A helical minibinder against an Agrobacterium rubi hydrolase

The starting design was a 77-residue minibinder that laid its second helix across a hydrolase from Agrobacterium rubi, with its first helix contributing little direct contact. All structures and binding outcomes described here were computed, and none was measured.

Target sequence: MTSKIIFIDIDGVLFPVKDHVTPGNAVLLAERQSGFLDGLRFKPEAVALVVKLAELSGAKLVLSSNWRRIWGSDADGLMRKLVAEGLPAELWHVDWYLPVLGLKPRKFDEIADWIGDHSPCRALIIDDDPILRGKIQNIGIVVTDEYHGFGFQDYRAACEYFGIEVSA

Starting binder: NEEEEDEEEFIIEILIIIATYSIKILLVLRRAKANGGSDDDRDDVLEEIWWLDKEAKYEIIYAFLRLIIRRARRQQQ

The two are predicted to dock like this:
């Protein structure tokens, strides 16, 4: 059985621009005091759709977000944050923490390197960066709208990629 | 007055953000030109500019949130 993988972003996907303006998040983002990332609340609807996608597909999550760069060195703390936001630990791959390669933000290189170490796999990228299209051979991509994040149409496209039927 | 000062500070914040990120984008483009423009360099440039553009948009949003929150807190006083 070929492993199924979802590379999941935070900004523009689980934490879209629309959620920056909720009262709690707005204060945290306006002030950005030390530790503010821990208090940010993701979009519950996007998280729920990703959880359902992972459960139905059997895919494991791998974090591709630049939150890896800004959270600090405490990867276990970041996992606790992800779990607290509604993404249970069992949905994450054991190698969920995509390594940061160098100083330049070349996410597609980091993803390609991860895939090379874990072949064979069937992988889907969920990200709001359209530049990722076509950069990695034989991989799926769902490009979200950064303002609304991962929505039902994105969820439907992801399900189709994994051969999962979604009711109309 | 306080509303006029808040608006002026917001405008200055926006201008600084635009200037800062314009300079960063120009430096990326100048570095790419100096490096000869291979396909790998082109992908690096496009991704870095996309990131800089996204960061600039977020900083503008956060500046606006600060203005709104400051005004709301004054109205509660």

The early part of that second helix met the target's loops around Arg106 and Asp128. Its later turns ran past the target's His20 and along the stretch from Ala26 to Arg32. Each variant was made from, and compared with, the best design so far, the incumbent.

The first variant, I61V/R66Y, ranked far lower. Binder Ile61 had only grazed the target's Val17, while Arg66 had rested against Ala30 and hydrogen-bonded to its backbone. The variant could not be placed reliably on the target. Losing arginine's flexible reach to that backbone may have mattered, but the two changes cannot be separated.

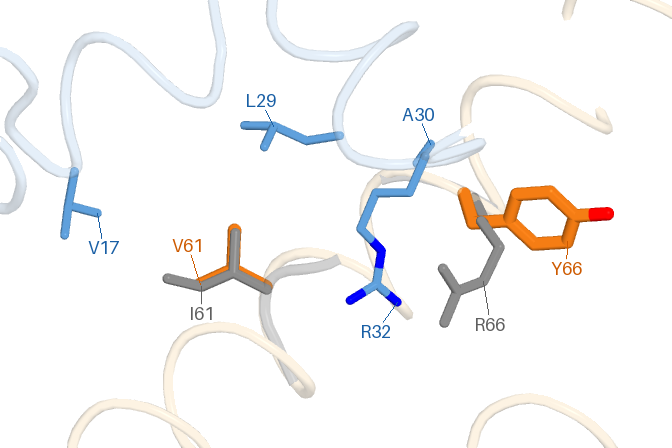
I61V/R66Y laid onto the earlier design's pose near target Val17, Leu29, Ala30 and Arg32, with old side chains gray, new ones orange and target residues blue. These views use one predicted model apiece and draw its polar contacts as dashes; the text follows the consensus of the predictions, so the two can differ.

E47H left the ranking about the same. Binder Glu47 had lain against the target's Pro105, Arg106 and Phe108 and bonded to the Lys107 backbone, but sat near the like charge of Asp129. Histidine instead hydrogen-bonded to Asp129 and touched Ile131, while binder Asp43 lost contact with Phe108. Gains and losses apparently cancelled, and Glu47 stayed.

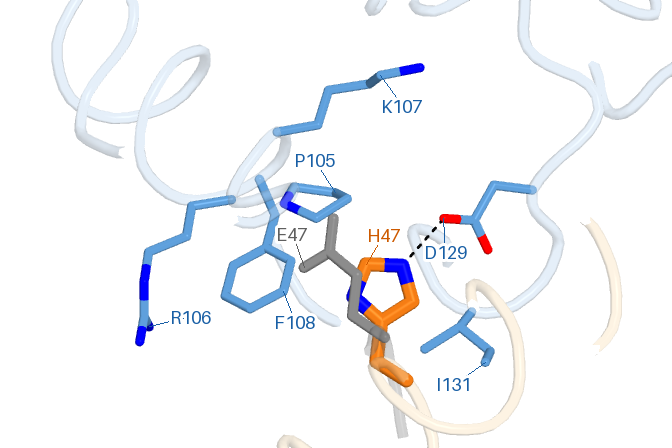
E47H among target Pro105, Arg106, Lys107, Phe108, Asp129 and Ile131.

With K54R/E59G, predicted binding was far weaker. Binder Lys54 had paired with the target's Asp128 and bonded to the Asp11 backbone, and Glu59 had paired with Arg32. No dependable pose emerged. Arginine keeps the charge but may have fitted poorly, while glycine cannot form a salt bridge and tends to loosen a helix.

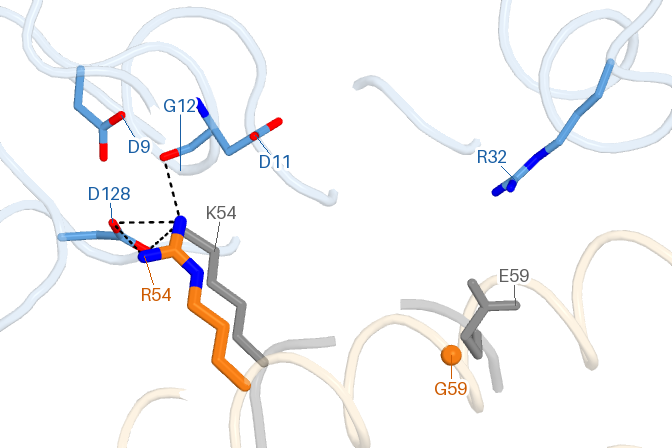
K54R/E59G with target Asp11, Arg32 and Asp128.

D40Q/Y62S also ranked far lower. Binder Asp40 had been at the fringe, near the target's Arg106, whereas the Tyr62 ring had covered His20, Leu29 and Arg32. Serine is too small to fill that space, making it the likelier culprit, though the variant's placement was too uncertain to show this.

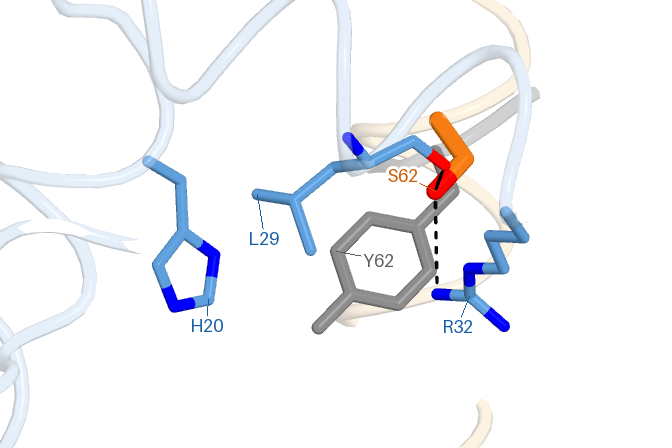
Y62S beside target His20, Leu29 and Arg32.

R73G alone made predicted binding far weaker and left the binder's position unresolved. Binder Arg73 had formed a salt bridge with the target's Glu31 at one end of the interface. Glycine may have cost both that anchor and some helix stability.

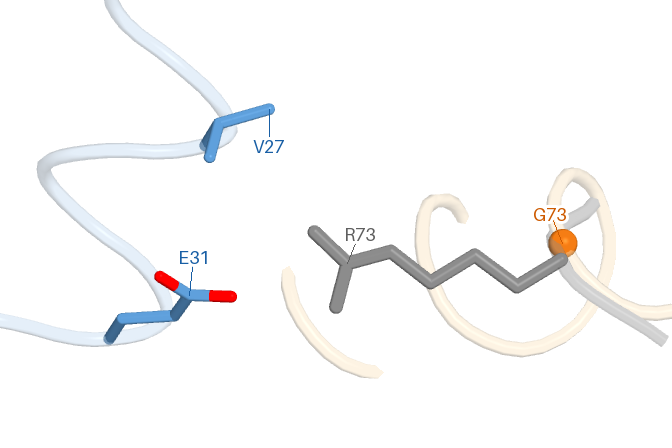
R73G near target Val27 and Glu31.

W50H/E59M fell far below the incumbent. Binder Trp50 had spread across the target's Asp128, Asp129, Pro130 and Ile131, a surface that histidine's smaller ring could only partly cover. Methionine also removed the charge that Glu59 had offered to Arg32. Either loss could explain why no convincing complex was found.

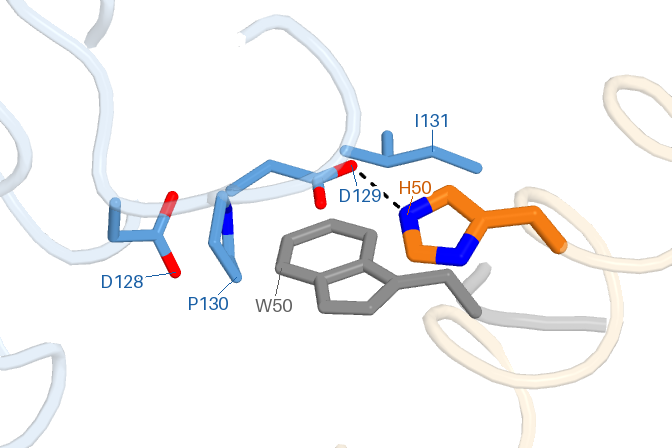
W50H against target Asp128, Asp129, Pro130 and Ile131.

L65I ranked far lower too. Binder Leu65 had nestled against the target's Ala26, and the isoleucine variant had no trustworthy pose. The two side chains are equal in size, so shape was probably at issue: isoleucine branches next to the backbone, which alters its reach and suits a helix less well.

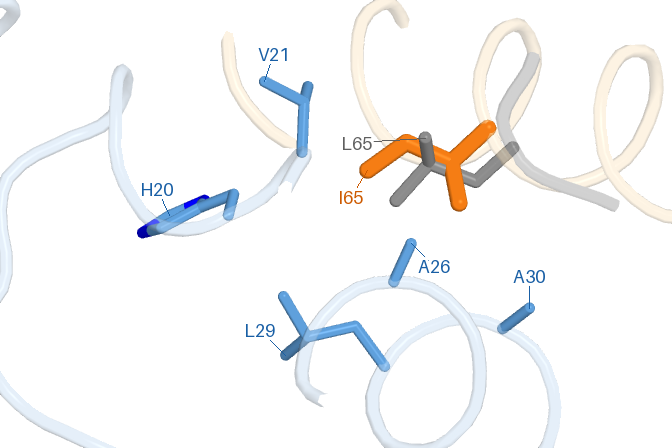
L65I near target His20, Val21, Ala26, Leu29 and Ala30.

W51Y strengthened predicted binding and became the incumbent. Binder Trp51 had leaned on the target's Asn66 and Pro105, whereas tyrosine made a hydrogen bond to Lys107. A slimmer ring with a hydroxyl at its tip seemed to suit this polar site.

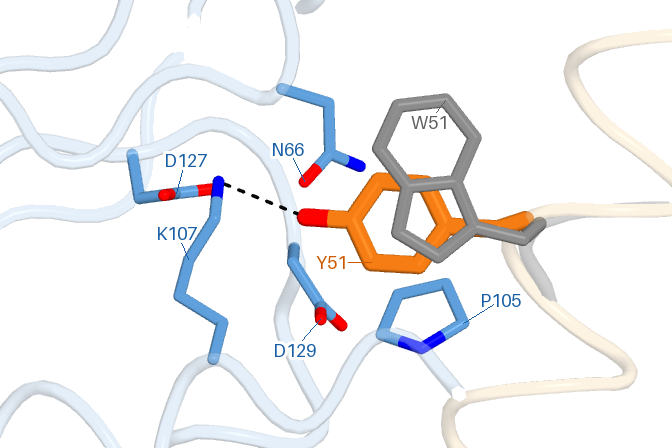
W51Y among target Asn66, Pro105, Lys107, Asp127 and Asp129.

On that background, E7V/K57R ranked higher, and both changes were carried forward. Binder position 7, in the first helix, had no persistent target contact before or after. Arg57 kept the salt bridge that lysine had made with the target's Glu146, and binder Glu48 gained contact with Lys104. Arginine's broader charged group may pair better with glutamate, but the contacts do not establish which change helped.

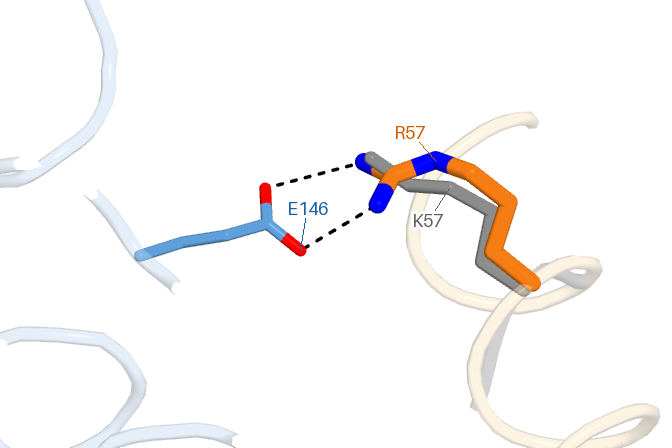
K57R facing target Glu146.

Y62H made no appreciable difference to the ranking and was not kept. Tyrosine had lain against the target's His20, Leu29 and Arg32. Histidine still touched Leu29 and Arg32 and hydrogen-bonded to His20 and Arg32, while binder Ile69 picked up Ala26. Polar bonds seemingly made up for the smaller ring.

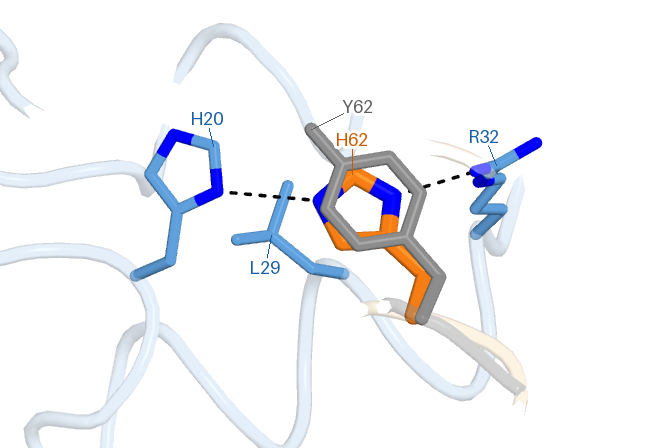
Y62H with target His20, Leu29 and Arg32.

Predicted binding was far weaker after Y58T. Binder Tyr58 had rested on the target's Val17 and His20, but threonine held no lasting contact, and binder Tyr62 lost its contact with His20 as well. This suggested that the large ring both filled its own site and supported its neighbour one turn along.

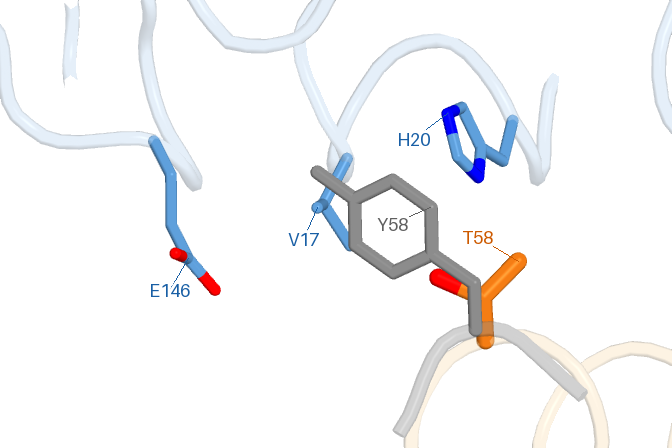
Y58T near target Val17, His20 and Glu146.

D43L/Y62H ranked level with the incumbent, which stayed in place. Binder Leu43 still touched the target's Lys135 but could not make aspartate's salt bridge. Binder Asp44 and Glu47 now paired with that lysine, perhaps compensating, and Glu47 also met Asp129. His62 again hydrogen-bonded to the target's His20 and Arg32.

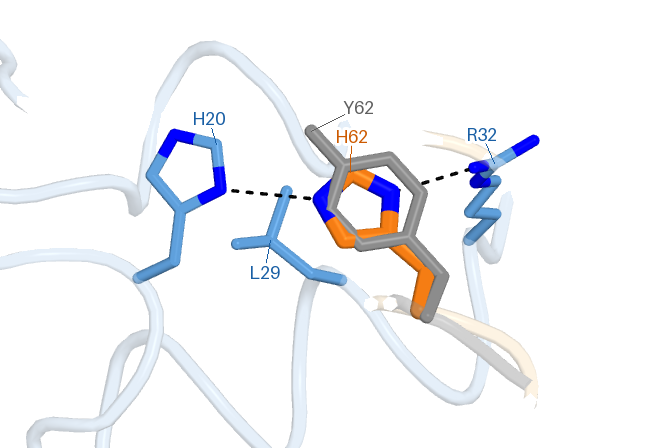
Y62H, from the variant also carrying D43L, beside target His20, Leu29 and Arg32.

For L46N/R66E, the ranking was far lower. Binder position 46 only brushed the target's Ile131 with either side chain. Glu66 lost arginine's backbone hydrogen bond and close fit at Ala30. Glutamate might have been expected to suit the target's nearby Arg32, but it cannot donate that bond and formed no salt bridge. Asparagine at 46 may also have destabilised the binder's helix.

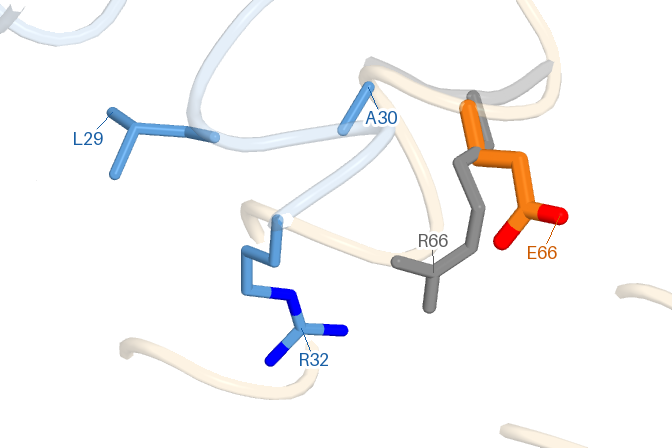
R66E near target Leu29, Ala30 and Arg32.

Y51E/I69L ranked lower. Binder Tyr51 had touched the target's Pro105 and bonded to Lys107, whereas glutamate merely skimmed Asn66. Leu69 contacted the target's Glu31, where isoleucine had met Val27. Binder Glu48 lost its contact and salt bridge with Lys104, although Glu47 gained Arg106 and Leu65 gained Ala30. Losing the ring is a plausible cause, but the shift at 69 could have contributed.

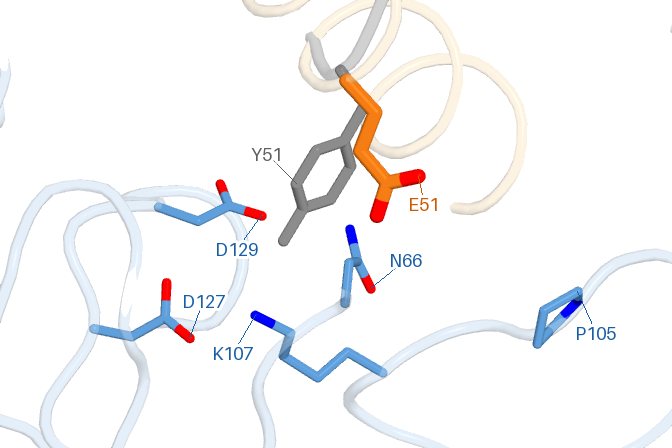
Y51E among target Asn66, Pro105, Lys107, Asp127 and Asp129.

D44N/I61L gave stronger predicted binding, and both changes entered the incumbent. Binder Asn44 replaced aspartate's salt bridge to the target's Arg106 with a hydrogen bond and close contact, and removed a negative charge near Asp109. Leu61 reached the target's His20, where isoleucine had only grazed Val17, and binder Tyr62 gained a hydrogen bond to His20. Either change, or both, could have brought the gain.

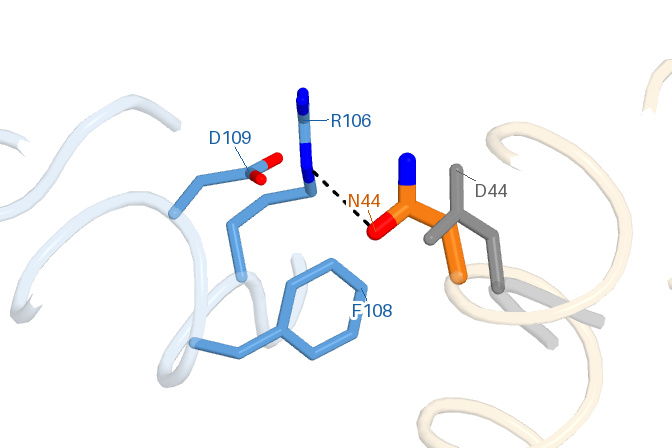
D44N with target Arg106, Phe108 and Asp109.

Y62H, tried on this new background, again ranked about the same and was set aside. Tyrosine already bonded to the target's His20. Histidine kept such a bond and added one to Arg32, but gave up close packing against His20, while binder Lys54 regained its bond to the Asp11 backbone. The exchange appeared to be an even one.

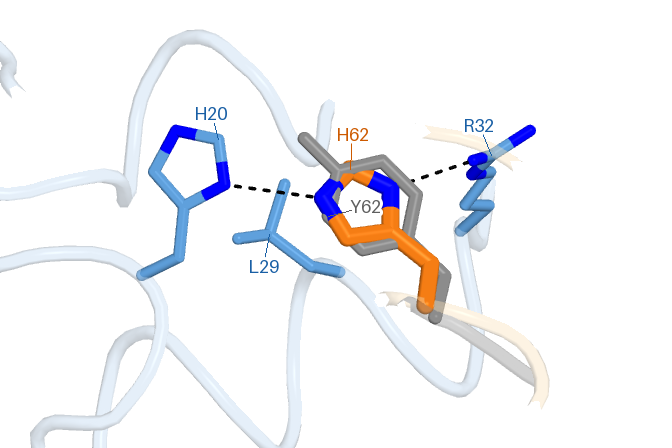
Y62H on the D44N/I61L background, near target His20, Leu29 and Arg32.

The best design overall therefore carried E7V/D44N/W51Y/K57R/I61L. It ranked far higher than the start, and its interface was modelled with confidence.

Final binder: NEEEEDVEEFIIEILIIIATYSIKILLVLRRAKANGGSDDDRDNVLEEIWYLDKEARYEILYAFLRLIIRRARRQQQ

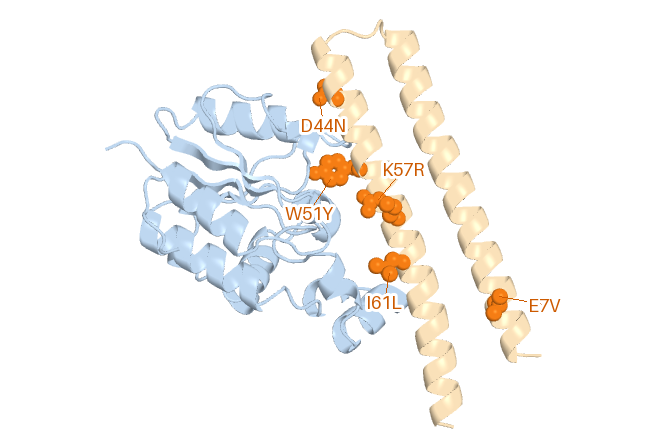
The whole final complex, with the target pale blue, the binder pale orange and the side chains that differ from the start as orange spheres.

For this target, the predictions favor one long helix with rings along its middle. Single changes supported tyrosine at binder position 58 against the target's Val17 and His20, tyrosine at 51 by Pro105 and Lys107, and either tyrosine or histidine at 62. They also supported leucine at 65 against Ala26 and arginine at 73 opposite Glu31.

Paired changes pointed less certainly to binder Trp50 over the target's Asp128 to Ile131, Leu61 at His20, Asn44 at Arg106 and Arg66 at the Ala30 backbone. The same caution applies to the salt bridges from binder Lys54, Arg57 and Glu59 to the target's Asp128, Glu146 and Arg32. Binder positions 43 and 47 looked more forgiving. The predictions argue against small side chains in place of the rings, glycine in the binding helix, isoleucine at 65, and trading a backbone hydrogen bond for a charge that only looks complementary.